# Mutating an antibody Fv against a Paenibacillaceae helix-turn-helix regulator

The target is a helix-turn-helix transcriptional regulator from Paenibacillaceae: MKRELLRQLREASGNRPEIAPKLGISVIHLRKLENGDVNPSATLMFKMSKFFCRAPEELFPDVIDSIN

The starting Fv, with heavy and light chains each numbered sequentially: VH: EVQLVESGGGLVQPGGSLRLSCAASGFTISSYAMHWVRQAPGKGLEWVAATYPGSGFTTYADSVKGRFTISADTSKNTAYLQMNSLRAEDTAVYYCARPLSPTSFGFAYWGQGTLVTVSS VL: DIQMTQSPSSLSASVGDRVTITCRASQSVSKFVAWYQQKPGKAPKLLIYSTTNLQSGVPSRFSGSRSGTDFTLTISSLQPEDFATYYCQQSVIGYTFGQGTKVEIK

A model of the two together, with the target as the first chain:
Amino acid sequence: MKRELLRQLREASGNRPEIAPKLGISVIHLRKLENGDVNPSATLMFKMSKFFCRAPEELFPDVIDSIN
Amino acid sequence: EVQLVESGGGLVQPGGSLRLSCAASGFTISSYAMHWVRQAPGKGLEWVAATYPGSGFTTYADSVKGRFTISADTSKNTAYLQMNSLRAEDTAVYYCARPLSPTSFGFAYWGQGTLVTVSS
Amino acid sequence: DIQMTQSPSSLSASVGDRVTITCRASQSVSKFVAWYQQKPGKAPKLLIYSTTNLQSGVPSRFSGSRSGTDFTLTISSLQPEDFATYYCQQSVIGYTFGQGTKVEIK
């Protein structure tokens, strides 16, 4: 549940098969991002921030904290 | 203690410009989102804009997009709202607000507000 | 966009009454709802965040709950200082406030 806001924003926007193509990634990749199993590239992180109208710090708090 | 102090409100004609400031103390604005929320006289609350000074990310309500610019100067621990092409419907008290935390979804800290009046 | 439809718009109540205010989200917002109290001439004050969590310094007579997309603020025994306007807010897509509920003395 590290990325709860990301999951909720995605659910509010549609299911993974609908959203993943709009982000240019696979359904499996989106699921892994939501679960915290993988980290986004910098480009993808900002693309997702623009898509969901939320800061990278909010969507990926664990990634931002690890950069310190 | 966390404090937010707005300034820069006043009377301006339609089409004019005004810059609001939100001076923060008790925390470093680079670590939090900074928001502007407005309230027209006798009306409810309306979110306006947010900046995340750490990443530089900004986002705006549709009603102000293209006219307002939110920014921050981390060396002065201050957020700004540049308002251009002002309209009568922008008349409101403008509040600066900060969330409780990056992952808690509520504005725990508010300034006192600064009044912007757009009138001929 | 997600709309928050708040009801009632106003209510009259006596000290000691149980007061219930409801917000309905136009779509799922999970737990991402906050409640605010605002008195005339003052900034809003956060009461509840994440649907049920009481903000520090807020009396325990305030509580929040959820049933699906319906969110409820309850004041178990209204006090004189609770006469104010209350707002709900979702923070999933944008930051949308309800239109407010004015709680008046009667």
């Amino acid at each position: 549940m590290k990325r709860e806001l990301l999951r909720q924003l995605r659910e509010a926007s549609g299911n993974r098969p609908e959203i993943a193509p709009k982000l240019g990634i696979s359904v499996i990749h989106l699921r892994k991002l939501e679960n915290g199993d993988v980290n986004p590239s910098a480009t993808l992180m900002f693309k997702m921030s623009k898509f969901f109208c939320r800061a990278p710090e909010e969507l990926f708090p664990d990634v931002i904290d690890s950069i310190n | 203690e966390v404090q937010l102090v707005e300034s820069g409100g006043g009377l301006v004609q339609p089409g004019g410009s005004l810059r609001l400031s939100c001076a923060a103390s008790g925390f470093t604005i680079s670590s939090y989102a900074m928001h502007w929320v407005r309230q027209a006289p006798g009306k409810g609350l309306e979110w306006v804009a947010a900046t995340y000074p750490g990443s530089g990310f900004t986002t705006y309500a549709d009603s102000v997009k293209g006219r307002f610019t939110i920014s921050a100067d981390t060396s002065k621990n201050t957020a700004y709202l540049q308002m251009n092409s002002l309209r009568a419907e922008d008349t409101a008290v403008y509040y600066c607000a900060r969330p409780l935390s990056p992952t808690s979804f509520g504005f725990a800290y508010w300034g006192q507000g600064t009044l912007v009046t757009v009138s001929s | 966009d997600i709309q928050m439809t708040q009801s009632p718009s106003s209510l009259s109540a006596s000290v000691g009454d149980r007061v219930t205010i409801t917000c309905r989200a136009s779509q799922s917002v999970s737990k991402f709802v906050a409640w605010y109290q605002q008195k005339p001439g003052k900034a809003p004050k956060l009461l509840i965040y994440s649907t049920t969590n009481l903000q520090s310094g807020v009396p325990s007579r305030f509580s929040g709950s959820r049933s699906g997309t319906d969110f409820t603020l309850t004041i178990s025994s209204l006090q004189p200082e609770d006469f104010a306007t209350y707002y709900c807010q979702q923070s999933v897509i944008g930051y949308t406030f309800g239109q407010g509920t004015k709680v008046e003395i009667k």

All structures and binding outcomes here are computed predictions, not measurements.

## Step 1: light F32L

Light Phe32, in CDR-L1, rests against Gln8 on a target helix. Consider F32L, which tends to improve predicted binding. The leucine touches both target Gln8 and Leu9. Nearby, light Ser28 meets target Ala12 and light Ser30 hydrogen-bonds to target Gln8 and Glu11, though heavy Phe57 loses target Ser49 and Pro56. A smaller hydrophobic side chain probably lets the loop settle against the helix. This design becomes the parent, the best so far and the base for further mutation.

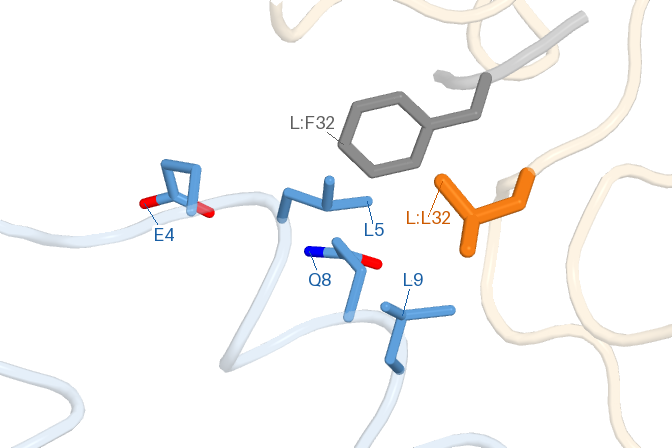
Light F32L beside target Glu4, Leu5, Gln8 and Leu9, with the old side chain gray, the new one orange and target residues blue. The close-ups each come from a single predicted structure, whose polar contacts are dashed; the text goes by what most predictions agree on, which may be fewer bonds.

## Step 2: light S28Y

Light Ser28, in the same loop, touches target Ala12. Against the parent, S28Y is predicted to bind worse. The tyrosine adds contact with target Glu11, but light Ser30 loses its hydrogen bond to target Gln8. The bulky ring may nudge the loop out of place, and serine stays.

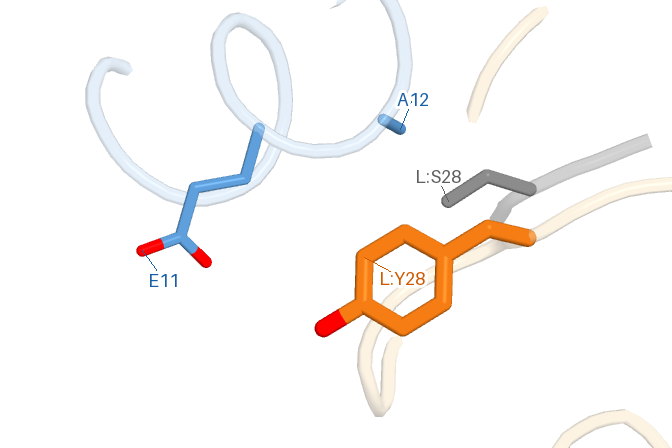
Light S28Y with target Glu11 and Ala12.

## Step 3: light I93R

Light Ile93, in CDR-L3, has no consistent target contact. Owing to I93R, the modelled complex strengthens. The arginine hydrogen-bonds to the backbone of target Phe51, near the end of a helix. Exposed carbonyls at such ends suit a long hydrogen-bond donor, which likely explains the gain. The mutation joins the parent.

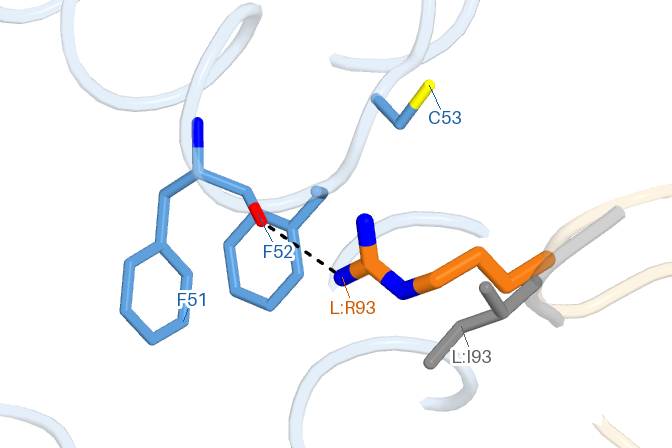
Light I93R with target Phe51, Phe52 and Cys53.

## Step 4: heavy F57W/F105P and light S30A

Heavy Phe57, in CDR-H2, lies against target Cys53, Arg54 and Ala55, while heavy Phe105, in CDR-H3, has no steady contact in this parent. Light Ser30 hydrogen-bonds to target Gln8 and Glu11. Taken together, the three mutations tend to improve predicted binding, and all are kept.

Heavy Trp57 covers target Arg54 and Ala55, and heavy Pro105 just grazes that arginine. Light Ala30 gives up the hydrogen bonds and sits against target Gln8 and Ala12. Light Lys31 is also no longer close to the like-charged target Arg7. Better fit or less repulsion could be responsible, but no single mutation can take the credit.

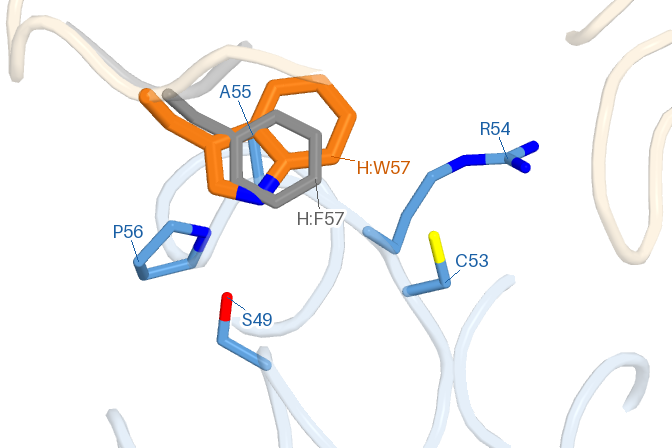
Heavy F57W with target Ser49, Cys53, Arg54, Ala55 and Pro56.

## Step 5: heavy G54S

Heavy Gly54, in CDR-H2, only brushes target Glu57. Compared with the parent, G54S is predicted to be equivalent. The serine hydrogen-bonds to that glutamate, and heavy Trp57 picks up target Cys53. The new bond may merely replace one with water. Glycine stays.

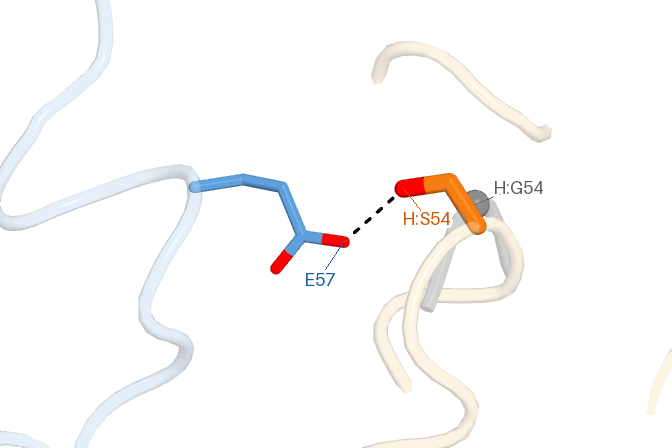
Heavy G54S with target Glu57.

## Step 6: light S91Y

Light Ser91, in CDR-L3, hydrogen-bonds to target Arg54 through its backbone. Owing to S91Y, the modelled complex weakens, so the parent stands. The backbone bond survives, and the contacts do not explain the loss. Perhaps the site has too little room for a ring.

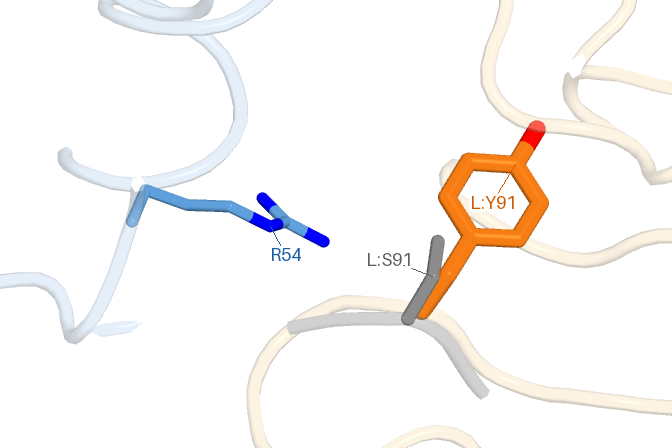
Light S91Y with target Arg54.

## Step 7: light K31N

Light Lys31, in CDR-L1, forms a salt bridge with target Glu4 and meets target Gln8 through both packing and a backbone hydrogen bond. Consider K31N, which tends to leave predicted binding alone. Asparagine keeps only the backbone bond, while heavy Trp57 gains target Cys53. The salt bridge seems to contribute little, as is common for exposed ion pairs. The parent keeps lysine.

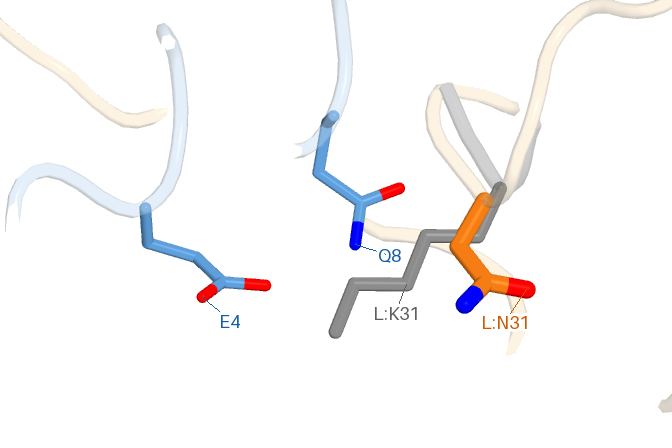
Light K31N with target Glu4 and Gln8.

## Step 8: light L32R

Light Leu32 now nestles against target Leu5, Gln8 and Leu9. Relative to the parent, L32R is predicted to be far worse and is dropped. The arginine hydrogen-bonds to target Gln8, but loses target Leu9 and brings its positive charge near target Arg54. Light Lys31 also loses its hold on target Gln8. A charge on this greasy patch is probably costly, and repulsion may add to the cost.

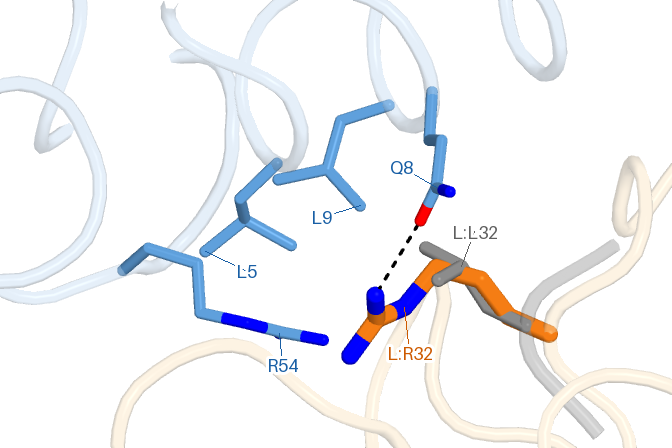
Light L32R with target Leu5, Gln8, Leu9 and Arg54.

## Step 9: heavy Y52L

Heavy Tyr52, in CDR-H2, lies across target Ala55, Glu57 and Glu58. With Y52L, the computed complex weakens. Leucine touches the same residues, but heavy Ser55 loses its backbone hydrogen bond to target Glu57. The flat ring may fit this surface and brace the loop better than a branched side chain. Tyrosine stays.

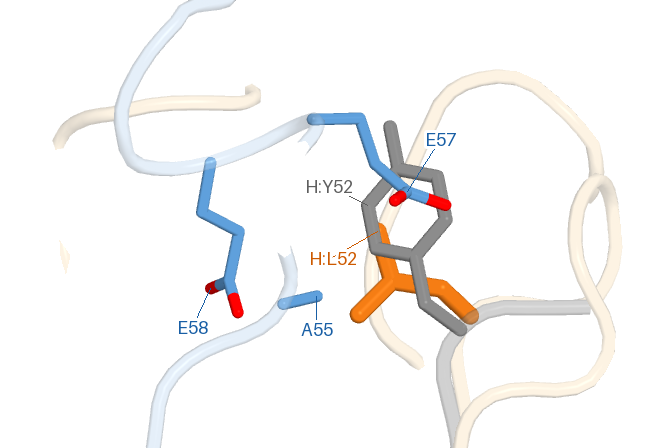
Heavy Y52L with target Ala55, Glu57 and Glu58.

## Step 10: heavy S55R

Heavy Ser55, also in CDR-H2, hydrogen-bonds to target Glu57 through both backbone and side chain. Take S55R, which tends to leave predicted binding where it was. Both bonds give way to a salt bridge with that glutamate and contact with target Phe46. The trade appears even, and the parent is unchanged.

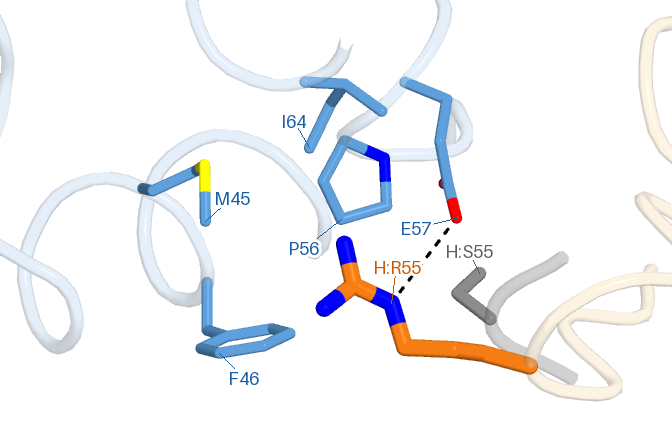
Heavy S55R with target Met45, Phe46, Pro56, Glu57 and Ile64.

## Step 11: light S28E

Light Ser28 still rests on target Ala12. Set beside the parent, S28E is predicted to bind about equally and is not adopted. Glutamate keeps the same contact. Its flexible side chain can probably turn toward solvent, making it easier to accommodate than tyrosine.

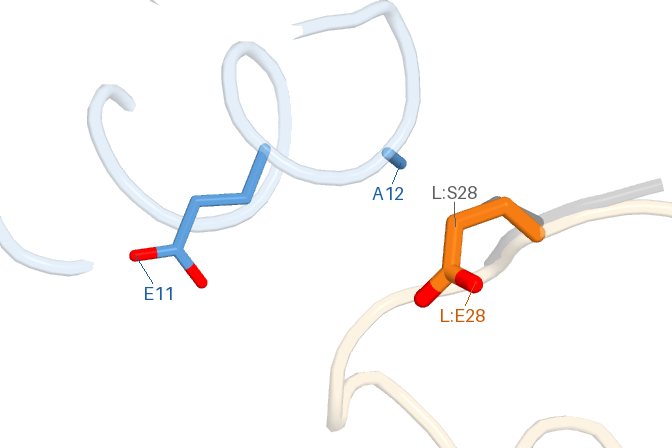
Light S28E with target Glu11 and Ala12.

## Step 12: light K31Y

The parent's light Lys31 pairs with target Glu4 and contacts target Gln8. With K31Y, the modelled complex holds about as well as before. Like asparagine, tyrosine retains only the backbone bond to target Gln8, suggesting that the main chain matters more here than the side chain. Lysine remains.

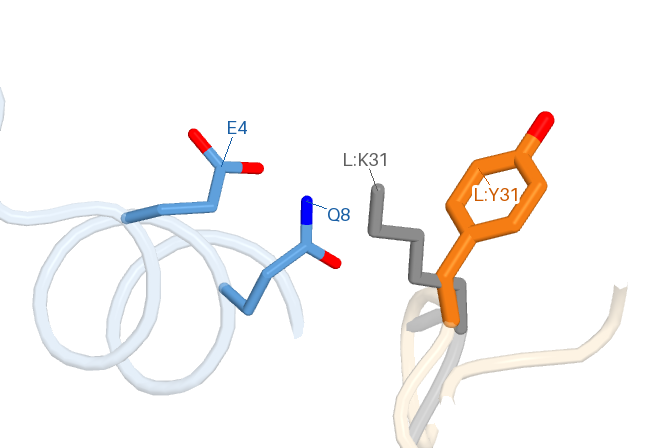
Light K31Y with target Glu4 and Gln8.

## Step 13: heavy S55G

Heavy Ser55 offers target Glu57 both its hydroxyl and its backbone. Consider S55G, which tends to make little difference to predicted binding. The backbone bond persists, so the hydroxyl looks dispensable. The parent keeps serine.

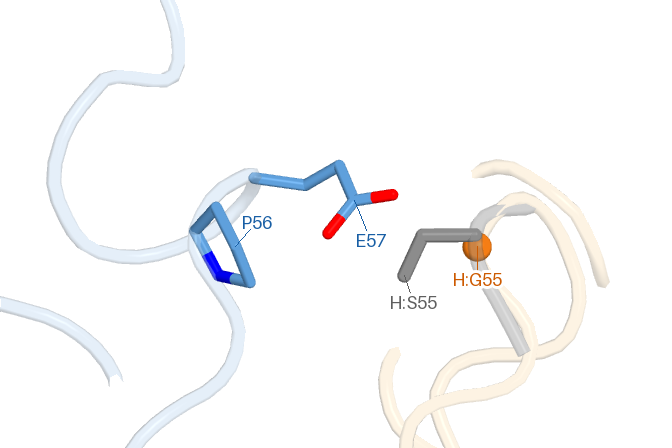
Heavy S55G with target Pro56 and Glu57.

## Step 14: heavy T103N and light V92I/Y95W

Heavy Thr103, in CDR-H3, touches target Pro61. In CDR-L3, light Val92 contacts target Leu9 and Ala12, and light Tyr95 both leans on and hydrogen-bonds to target Arg54. Against the parent, the combination is predicted to be worse and is discarded.

Heavy Asn103 bonds instead to the backbone of target Glu4 and Leu5. Light Ile92 keeps valine's contacts and adds a backbone bond to target Arg54, while light Trp95 touches that arginine without a hydrogen bond. Heavy Trp57 and Pro102 gain contacts, but light Leu32 loses both target leucines and heavy Ser55 loses its backbone bond to target Glu57. These losses plausibly outweigh the gains, though the blame cannot be pinned on one mutation.

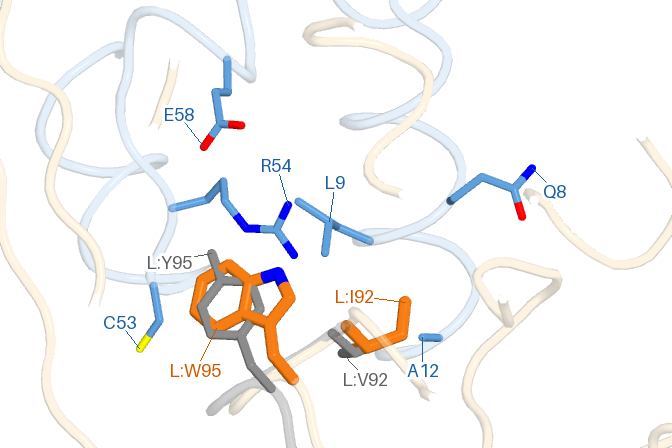
Light V92I/Y95W with target Gln8, Leu9, Ala12, Cys53, Arg54 and Glu58.

## Step 15: light L32D

Light Leu32 sits against target Leu5, Gln8 and Leu9. Owing to L32D, the predicted complex weakens sharply, so leucine stays. Aspartate only skims target Gln8, Leu9 and Ala12, and contacts shift in both chains. Light Ala30 loses target Gln8, heavy Ser55 loses its backbone bond, and heavy Trp57 and Thr59 meet target Cys53. With both charges faring badly, this position likely needs a hydrophobic side chain.

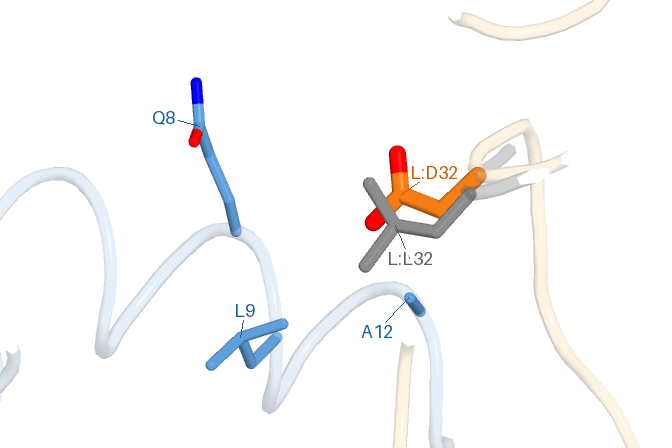
Light L32D with target Gln8, Leu9 and Ala12, the old binder overlaid on the new pose.

## The resulting design

The best design is the parent from step 4, carrying heavy F57W/F105P and light S30A/F32L/I93R. It is predicted to bind far better than the start, with a confidently modelled interface.

Its sequence: VH: EVQLVESGGGLVQPGGSLRLSCAASGFTISSYAMHWVRQAPGKGLEWVAATYPGSGWTTYADSVKGRFTISADTSKNTAYLQMNSLRAEDTAVYYCARPLSPTSPGFAYWGQGTLVTVSS VL: DIQMTQSPSSLSASVGDRVTITCRASQSVAKLVAWYQQKPGKAPKLLIYSTTNLQSGVPSRFSGSRSGTDFTLTISSLQPEDFATYYCQQSVRGYTFGQGTKVEIK

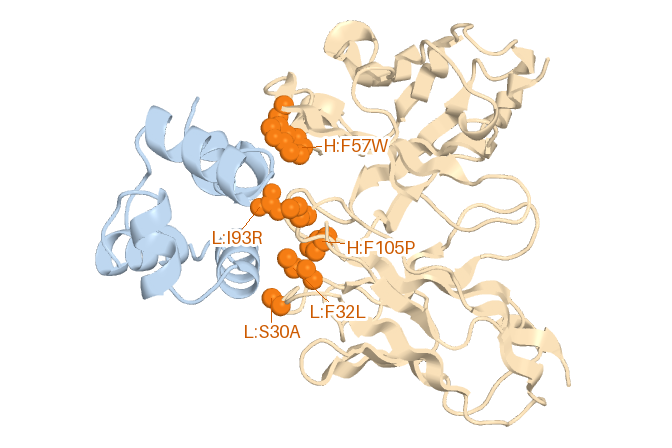
The final complex, with the target pale blue, the binder pale orange and side chains that differ from the start as orange spheres.

## What this target wants

Along the target helix bearing Leu5, Gln8, Leu9 and Ala12, the predictions favor a medium-sized hydrophobic residue at light 32, with leucine the best tried. Light Ala30 and Val92 complete that surface, though neither was tested alone.

Around target Arg54, they favor small serine over tyrosine at light 91, and an arginine at light 93 that reaches the backbone of target Phe51. Light Tyr95 and heavy Trp57 supply aromatic packing, with evidence only from combined mutations. Over target Ala55, Glu57 and Glu58, the ring of heavy Tyr52 is preferred to leucine.

Light 31 and heavy 54 and 55 tolerate the replacements tried, and an extra polar contact does not reliably improve predicted binding. The predictions argue against tyrosine at light 28 or 91 and, most strongly, against a charge of either sign at light 32.